# Fitting a nanobody to a helix-hairpin-helix protein

A lysine near the start of a helix offers a binder several things at once: a positive tip, a long hydrocarbon stem and an exposed backbone. One such lysine lies at the centre of this site on the target, a bacterial helix-hairpin-helix DNA-binding motif class 1 domain-containing protein.

Target sequence: MRLAQWFCVAMWAGILVVPASAQVGKSVGLADVNTISQADLLNVPHMNPQIADAILAARPFDSITQLHELLLSHKLSAEQAAEVYAKVFVHINLNTATREEILLIPGAGKKMAREFDEYRPWKSFKQFDKEIGKYVGPDETARLAQYCFIPINLNTASDEDILSIPGVGPKLLAEFKEYRPYQSLKQFERAIGKYVDEKEVRRLARYVTVE

Starting nanobody: QVQLVESGGGLVQAGGSLRLSCAASGRTFRVFLFGWFRQAQGKEREFVATINWNSGITYYTNSVKGRFTISRDDATNTVYLQMNSLKPEDTAIYYCAADNDSFIREDEDEEDYEYWGQGTQVTVSS

A model of the two together, with the target as the first chain:
Amino acid sequence: MRLAQWFCVAMWAGILVVPASAQVGKSVGLADVNTISQADLLNVPHMNPQIADAILAARPFDSITQLHELLLSHKLSAEQAAEVYAKVFVHINLNTATREEILLIPGAGKKMAREFDEYRPWKSFKQFDKEIGKYVGPDETARLAQYCFIPINLNTASDEDILSIPGVGPKLLAEFKEYRPYQSLKQFERAIGKYVDEKEVRRLARYVTVE
Amino acid sequence: QVQLVESGGGLVQAGGSLRLSCAASGRTFRVFLFGWFRQAQGKEREFVATINWNSGITYYTNSVKGRFTISRDDATNTVYLQMNSLKPEDTAIYYCAADNDSFIREDEDEEDYEYWGQGTQVTVSS
Repeated sequence: MRLAQWFCVAMWAGILVVPASAQVGKSVGLADVNTISQADLLNVPHMNPQIADAILAARPFDSITQLHELLLSHKLSAEQAAEVYAKVFVHINLNTATREEILLIPGAGKKMAREFDEYRPWKSFKQFDKEIGKYVGPDETARLAQYCFIPINLNTASDEDILSIPGVGPKLLAEFKEYRPYQSLKQFERAIGKYVDEKEVRRLARYVTVE
Repeated sequence: QVQLVESGGGLVQAGGSLRLSCAASGRTFRVFLFGWFRQAQGKEREFVATINWNSGITYYTNSVKGRFTISRDDATNTVYLQMNSLKPEDTAIYYCAADNDSFIREDEDEEDYEYWGQGTQVTVSS
């Protein structure tokens, strides 16, 4: 084995494995309520067929507060709803989320909501890991990141960023890139609307920006 | 819906040790911070120690650093305050507190905690 071959493998591995700064937080067990299967939804605490059917009929949710209101209207207490949010959520935009949305994240209280607001605009989850991680440590930071996204620039985003959007696979990724450059969100909605219905266009548009 | 019950208070000689316990019940899976506060007669309630449940990060007020240790037992949802080298100035009612915010810092304030126990008296005789 030549030293140059070892060096080349290390260079390729280092370059290729540099984690894409995914703009939707990496999930380790949290499901997106807008894309979770019916079978998996029925395994969430406090779910029954009636509540699960109501959730599926109301999708896509534009905010965690909409899901929260639905759960409360079906007689869940706020505490029971919080148990649901350990398993499913609607991602919040780190840069525009309201205090009410942030407070629904498990472990995000008044102090965390203040920190989320203080560092706006958020540009990357590398920044999030640094700024939040110094106060709560890496495991809690990774847990919190699952609940959040930073808008994905349609014109410059990497494949990994686009694939981080729940429900986006290789076919839809190719269509995102085919219509570059985008000059407006309406252009994106029209282009993607050729491949998915209006509800799915609305869901996807939440995660993206042209700037 | 989180309930906190302190125990382990009592009378102890200066230089002695005491271990306070705080048992949490109810919907405790949502509680990320536990703290101890104390109130001496005629004084404001003051921060003593705090622990983030998930990370294990702790902070202490300066007057107890090196003498007091906060710890947790995941299996029993219990937080402890081990108090060593006790001084008469440590005489106070000790309160367990908890919150659903995982953010932790050195200068915790009682306004940062939503849930409170009833308190347990600690008296340190000279």

All structures here are computed, and each change in binding reflects how a prediction model rates the mutant's interface, with nothing measured. Residues are numbered sequentially along each chain, not by an antibody scheme. Each mutant is built on the best design so far, called the working design, and compared with it.

## CDR3 and its neighbours around target Lys111

Mutant 1 combines p.Ile57Arg and p.Phe103Ile. In CDR2, Ile57 touches target Val136, while CDR3's Phe103 lies among target Lys111, Met112, Glu115 and Tyr135. Predicted affinity falls. The model cannot place the mutant reliably, so no new contacts explain the loss.

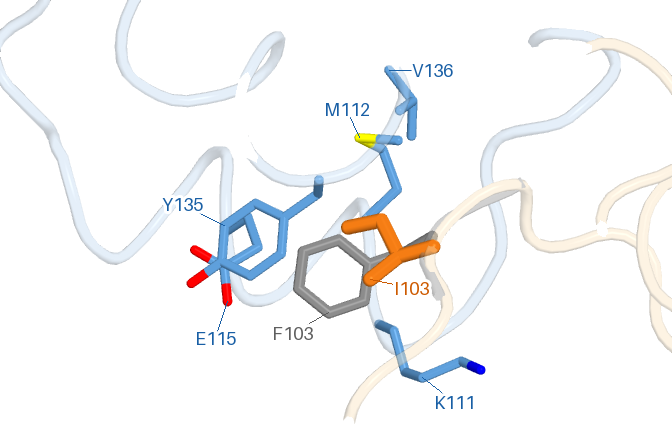
The p.Phe103Ile edit, with the old side chain gray, the new one orange, and target residues including Lys111, Met112 and Tyr135 blue. In every panel, a dashed line is a polar contact in that particular model; only those that persist from model to model count as bonds in the text.

Mutant 2 carries p.Asn54Glu and p.Ser102Asp. Asn54 grazes target Glu140 and Arg143, and Ser102 hydrogen-bonds to target Glu140 and the Gly107 backbone. The pair is predicted to be harmful. No dependable pose emerges, but adding acids near Glu140 could cause repulsion.

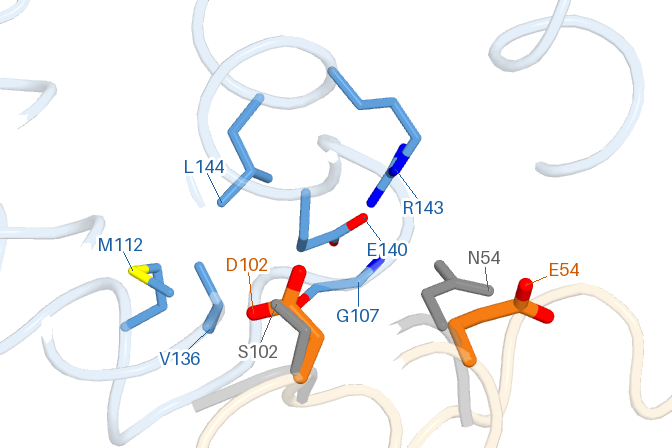
The p.Ser102Asp and p.Asn54Glu edits beside target Gly107, Glu140 and Arg143.

Mutant 3 pairs p.Arg27Ser with p.Asp101Thr. In CDR1, Arg27 forms a salt bridge with target Glu83, while Asp101 hydrogen-bonds to the backbone of target Lys110, Lys111 and Met112. This mutant scores below the working design, and its placement is uncertain. A carboxylate suits the free backbone NH groups at a helix's start, and neutral threonine may replace it poorly.

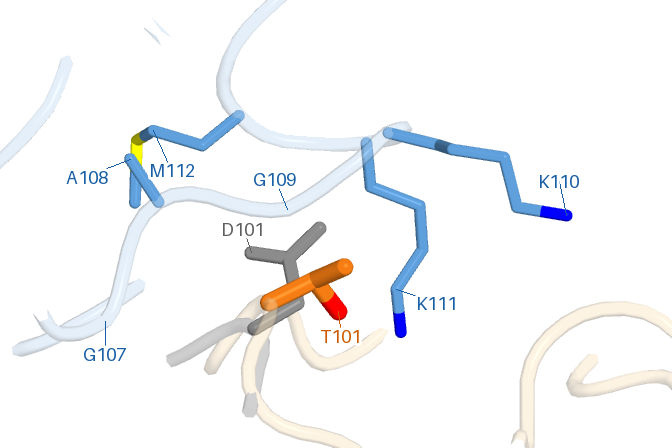
The p.Asp101Thr edit against the target stretch from Gly107 to Met112.

Mutant 4 makes the conservative edits p.Asp101Glu and p.Ser102Thr, at the residues that grip the target backbone between Gly107 and Met112. It comes out behind in the prediction, with no trustworthy contacts. Both functional groups survive, which suggests that reach and shape matter here too.

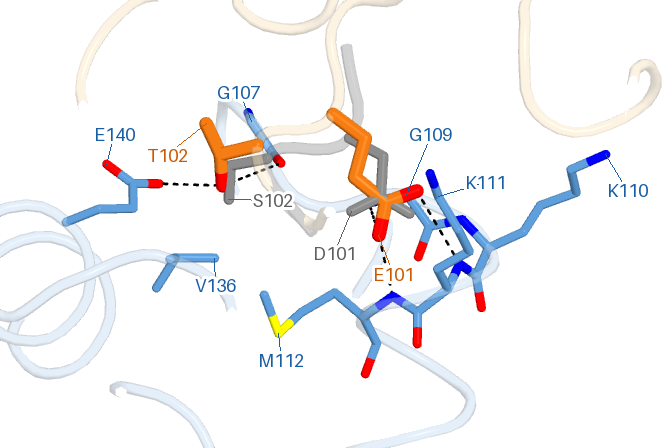
The p.Asp101Glu and p.Ser102Thr edits with target Gly107, Lys111 and Glu140.

Mutant 5 brings together p.Ile57Arg, p.Ser102Ile and p.Arg105Tyr. Ile57 meets target Val136, Ser102 bonds to target Gly107 and Glu140, and Arg105 sits near the like charge of target Arg114. By the model, this mutant is less likely to bind. Without a reliable pose the cause stays open, and the starting nanobody remains the working design.

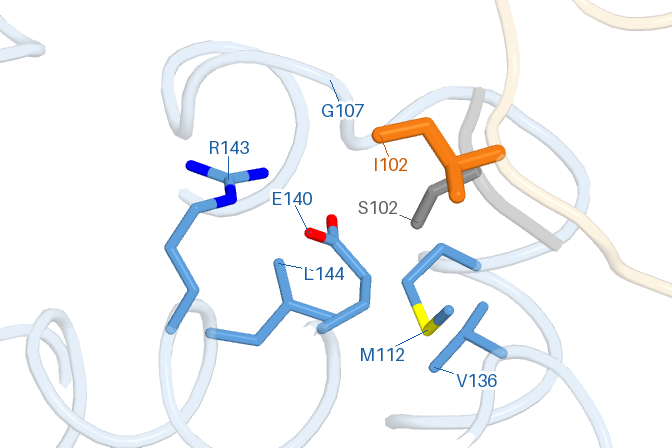
The p.Ser102Ile edit among target Met112, Val136, Glu140 and Leu144.

Mutant 6 joins p.Ile57Arg to p.Asn100Tyr. Ile57 rests on target Val136, and Asn100 brushes the target loop from Gly107 to Gly109. Predicted affinity rises, and both edits are kept. Arg57 has no steady partner and Tyr100 only grazes Gly107, so their own contacts do not explain the gain. The binder does shift, bringing its Thr28 to target Glu83 and its Phe29 onto target Pro106 and Gly107, which may be a better fit.

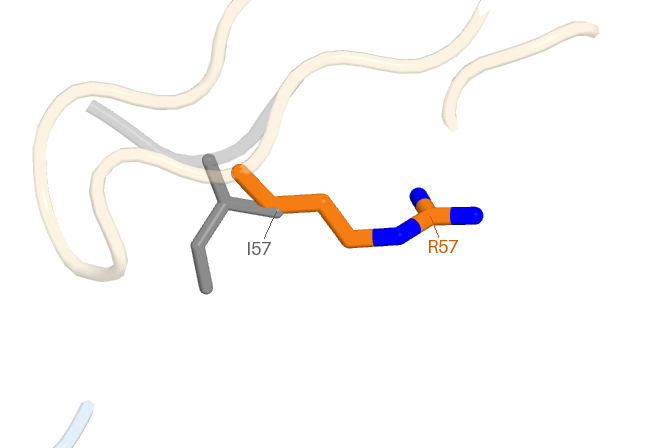
The p.Ile57Arg edit, with no target residue near enough to be drawn.

Mutant 7 introduces p.Phe103Gly and p.Arg105Trp. Phe103 still lies between target Lys111 and Tyr135, while Arg105 now touches Tyr135 and forms a salt bridge with target Glu115. The mutant scores far below the working design and cannot be placed with confidence. Glycine probably leaves a gap and loosens the loop, though the lost salt bridge may also count.

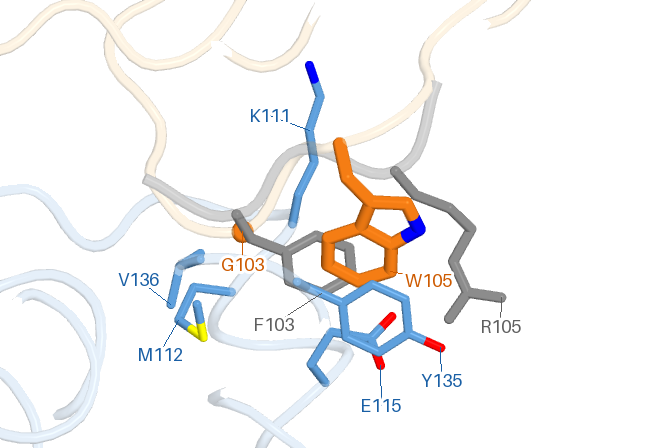
The p.Phe103Gly and p.Arg105Trp edits facing target Lys111, Glu115 and Tyr135.

Mutant 8 contains p.Tyr100Phe, p.Ser102Lys and p.Ile104Ser. Tyr100 skims target Gly107, Ser102 bonds to target Gly107 and Glu140, and Ile104 lightly meets target Lys111 and Tyr135. Predicted affinity falls sharply, leaving no credible pose. One possibility is that a long, charged lysine fits badly where serine sat.

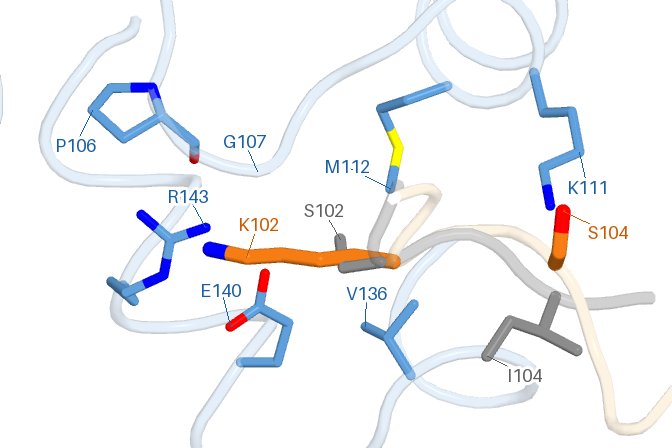
The p.Ser102Lys and p.Ile104Ser edits near target Gly107, Lys111 and Glu140.

## CDR1 and the target surface from Glu79 to Arg143

Mutant 9 combines p.Arg27Ser and p.Arg30Asn. Arg27 now forms a salt bridge with target Glu79, whereas Arg30 lies close to the positive target Arg143. The edits are predicted to be very harmful, and the pose is unresolved. Losing the bridge may outweigh any relief from repulsion.

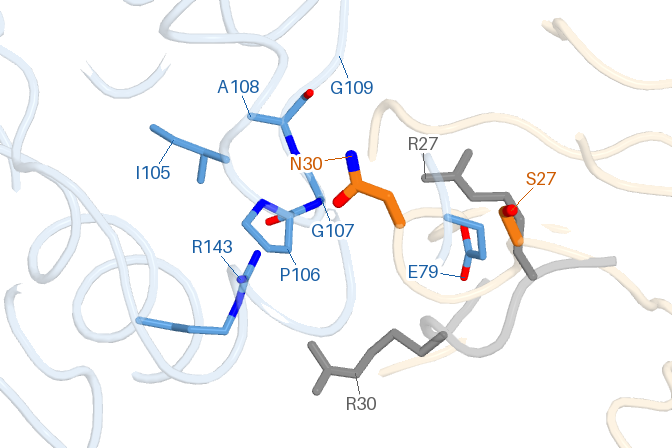
The p.Arg30Asn and p.Arg27Ser edits with target Glu79, Pro106 and Arg143.

Mutant 10 carries p.Val31Tyr and, in CDR3, p.Glu111Asp. Neither old residue has a steady target contact. It comes out ahead in the prediction and becomes the working design. Tyr31 lies against target Pro106, Gly107 and Arg143, and the backbone of binder Asp111 bonds to target Lys110. The pose shifts, letting binder Arg57 and Tyr100 bond to the backbones of target Tyr135 and Gly107, respectively. A broad ring plausibly covers proline and glycine that valine could not reach, although neither edit is tested alone.

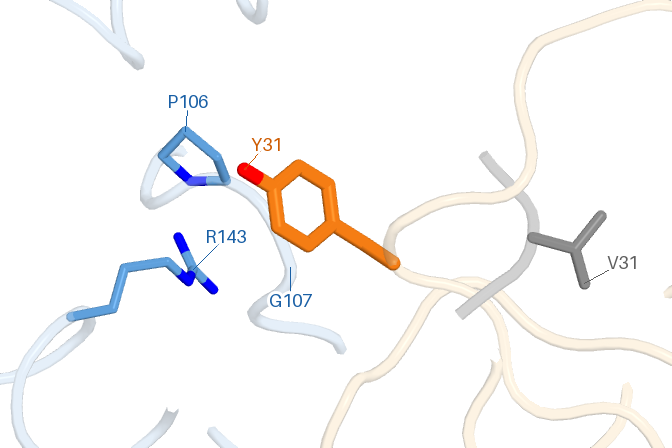
The p.Val31Tyr edit beside target Pro106, Gly107 and Arg143.

## The surface between target Met112 and Tyr135

Mutant 11 pairs p.Phe103Trp with p.Asp112Trp. Phe103 contacts target Lys111, Met112, Glu115 and Tyr135, and binder Asp112 forms a salt bridge with target Arg114. The model finds this mutant less likely to bind. Trp103 keeps the old partners and adds target Ile132, while Trp112 leans on target Lys110, Lys111 and Arg114 without the bridge. The added bulk apparently fails to repay the lost charge pairing.

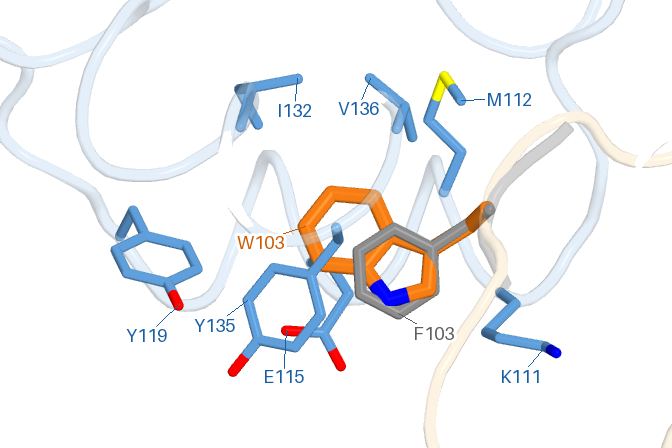
The p.Phe103Trp edit among target Met112, Glu115, Ile132 and Tyr135.

Mutant 12 makes the edits p.Ser102Ile, p.Phe103Ile and p.Arg105Tyr. Ser102 bonds to target Gly107 and Glu140, Phe103 sits between target Lys111 and Tyr135, and Arg105 touches Tyr135 near target Arg114. The set is predicted to be helpful and is carried forward.

Ile102 trades hydrogen bonds for packing against target Gly107, Met112, Val136, Glu140 and Leu144. Ile103 keeps the phenylalanine's partners, and Tyr105 touches target Lys111 and Tyr135 while bonding to Glu115. Covering a hydrophobic patch and removing a like charge are plausible reasons. Each of these edits appeared in mutant 1 or 5, so their value seems to depend on the surrounding sequence.

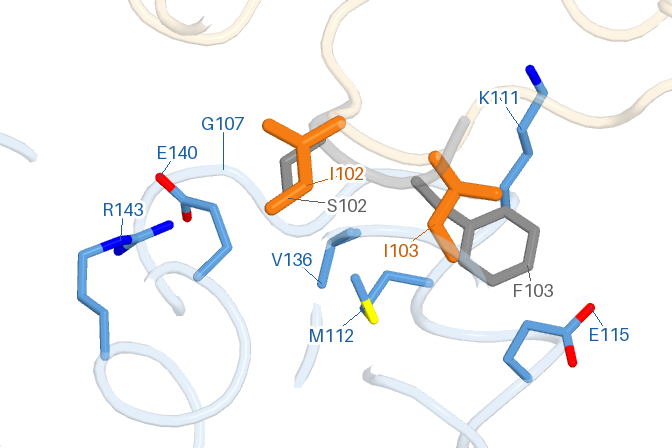
The p.Phe103Ile and p.Ser102Ile edits with target Lys111, Met112, Val136 and Glu140.

## Around the target's Gly107 loop

Mutant 13 combines p.Tyr31Ile, p.Tyr100Asn and p.Asp101Phe. Both tyrosines touch target Gly107, and Asp101 bonds to the backbone of target Lys110 and Lys111. It comes out far behind in the prediction, with no settled pose. Phenylalanine cannot make aspartate's side-chain hydrogen bonds, and removing the tyrosines probably uncovers the loop.

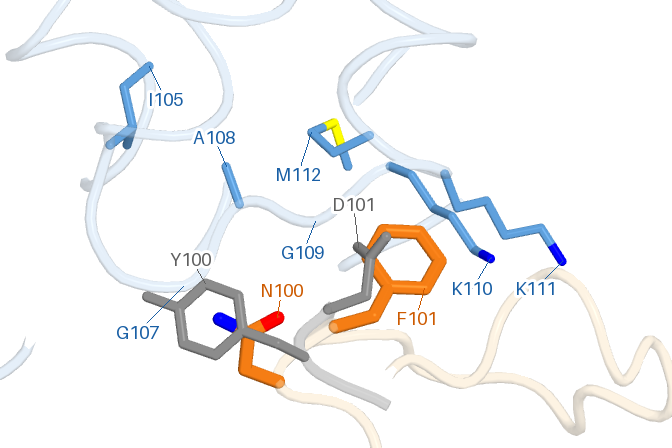
The p.Asp101Phe and p.Tyr100Asn edits along target Gly107 to Met112.

Mutant 14 introduces p.Thr28Lys, p.Tyr31Asp and p.Glu114Tyr. Thr28 hydrogen-bonds to target Glu79, Tyr31 covers target Pro106, Gly107 and Arg143, and binder Glu114 has no steady partner. Predicted affinity falls steeply, and the new contacts are uncertain. The new charges look complementary to Glu79 and Arg143, but may not replace a fitted hydrogen bond and ring.

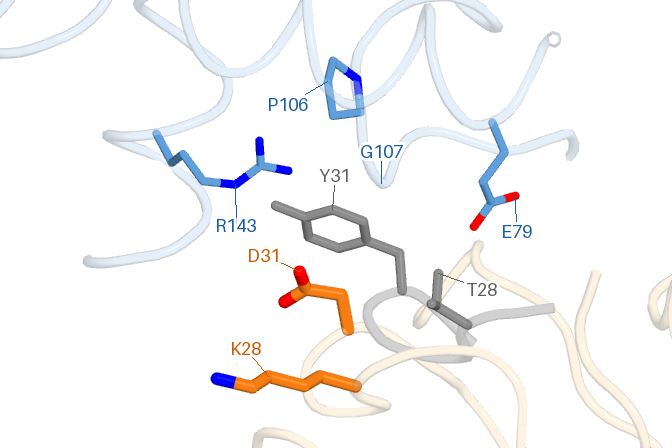
The p.Tyr31Asp and p.Thr28Lys edits near target Glu79, Pro106 and Arg143.

Mutant 15 carries p.Phe32Tyr, p.Tyr100Asn and p.Ile103Ala. Phe32 now lacks a lasting contact, Tyr100 bonds to target Gly107, and Ile103 lies against target Lys111, Met112, Glu115 and Tyr135. By the model, binding is much less likely. No firm pose results, but alanine, like glycine earlier, may be too small for position 103.

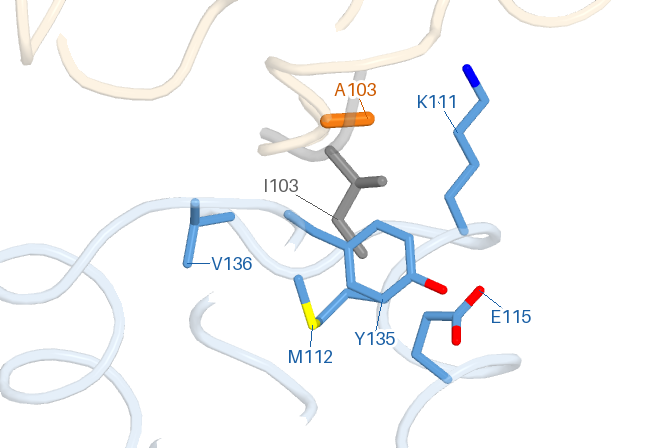
The p.Ile103Ala edit facing target Lys111, Met112, Glu115 and Tyr135.

Mutant 16 contains p.Tyr31Val, p.Tyr100Phe and p.Ile104Tyr. The old tyrosines both meet target Gly107, while Ile104 only brushes target Lys111 and Tyr135. It scores far below the working design and has no reliable placement. Losing the ring at 31 and the hydroxyl at 100 could be responsible, as could crowding at 104.

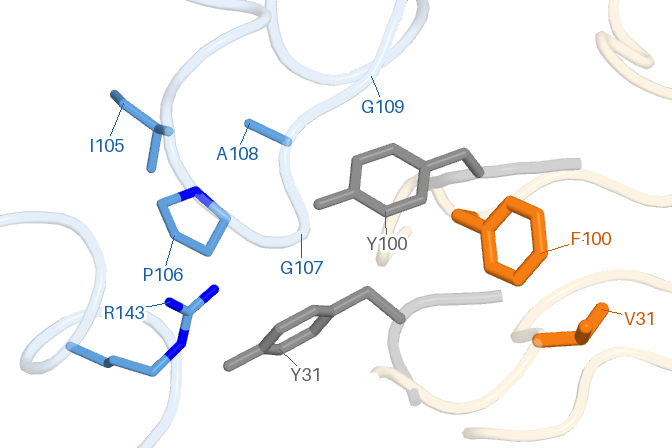
The p.Tyr100Phe and p.Tyr31Val edits beside target Pro106, Gly107, Ala108 and Arg143.

Mutant 17 pairs p.Ile102Val with p.Tyr105Gly. Ile102 reaches from target Gly107 to Met112, Val136 and Leu144, and Tyr105 engages target Lys111, Glu115 and Tyr135. The pair is predicted to be harmful. Val102 touches only Gly107, gaining a backbone hydrogen bond there, and Gly105 scarcely reaches Lys111. The lost packing probably outweighs small gains elsewhere, such as binder Ile103 meeting target Val136.

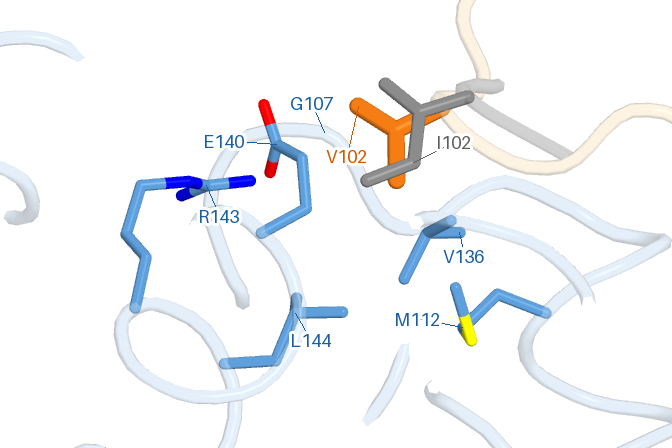
The p.Ile102Val edit among target Gly107, Met112, Val136 and Leu144.

## The whole interface

The best design is mutant 12, which scores far above the start and has a moderately confident predicted interface. It carries p.Val31Tyr, p.Ile57Arg, p.Asn100Tyr, p.Ser102Ile, p.Phe103Ile, p.Arg105Tyr and p.Glu111Asp.

Final sequence: QVQLVESGGGLVQAGGSLRLSCAASGRTFRYFLFGWFRQAQGKEREFVATINWNSGRTYYTNSVKGRFTISRDDATNTVYLQMNSLKPEDTAIYYCAADYDIIIYEDEDEDDYEYWGQGTQVTVSS

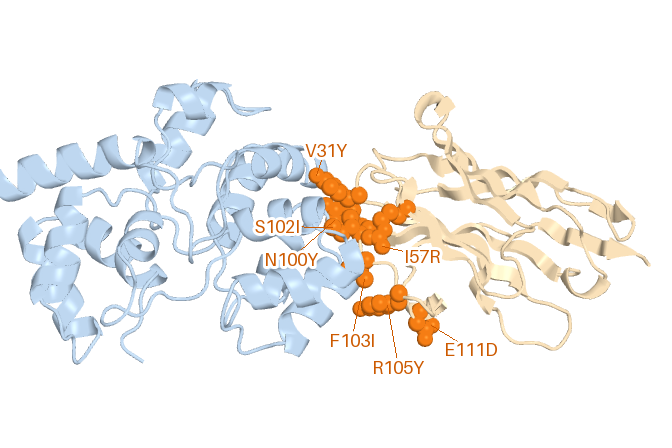
The whole final complex, with the target pale blue, the binder pale orange and side chains that differ from the start as orange spheres.

Because the edits came in groups, preferences at single positions are inferences. The predictions favor a binder that covers the target's Gly107 loop with tyrosines at 31 and 100 and holds the backbone of target Lys110 and Lys111 with aspartate at 101. In that setting, they favor isoleucines at 102 and 103 on the hydrophobic surface around target Met112, and tyrosine at 105 beside target Glu115 and Tyr135. Around this core, binder Asp99, Glu108 and Asp112 pair with target Lys110, Lys111 and Arg114, respectively, while binder Thr28 bonds to target Glu79 and binder Arg57 to the backbone of target Tyr135.

The predictions disfavor combinations that replace binder Asp101, put a charge at 102, shrink 103 or 105 to a tiny residue, remove the tyrosines at 31 and 100, or give up a salt bridge for bulk.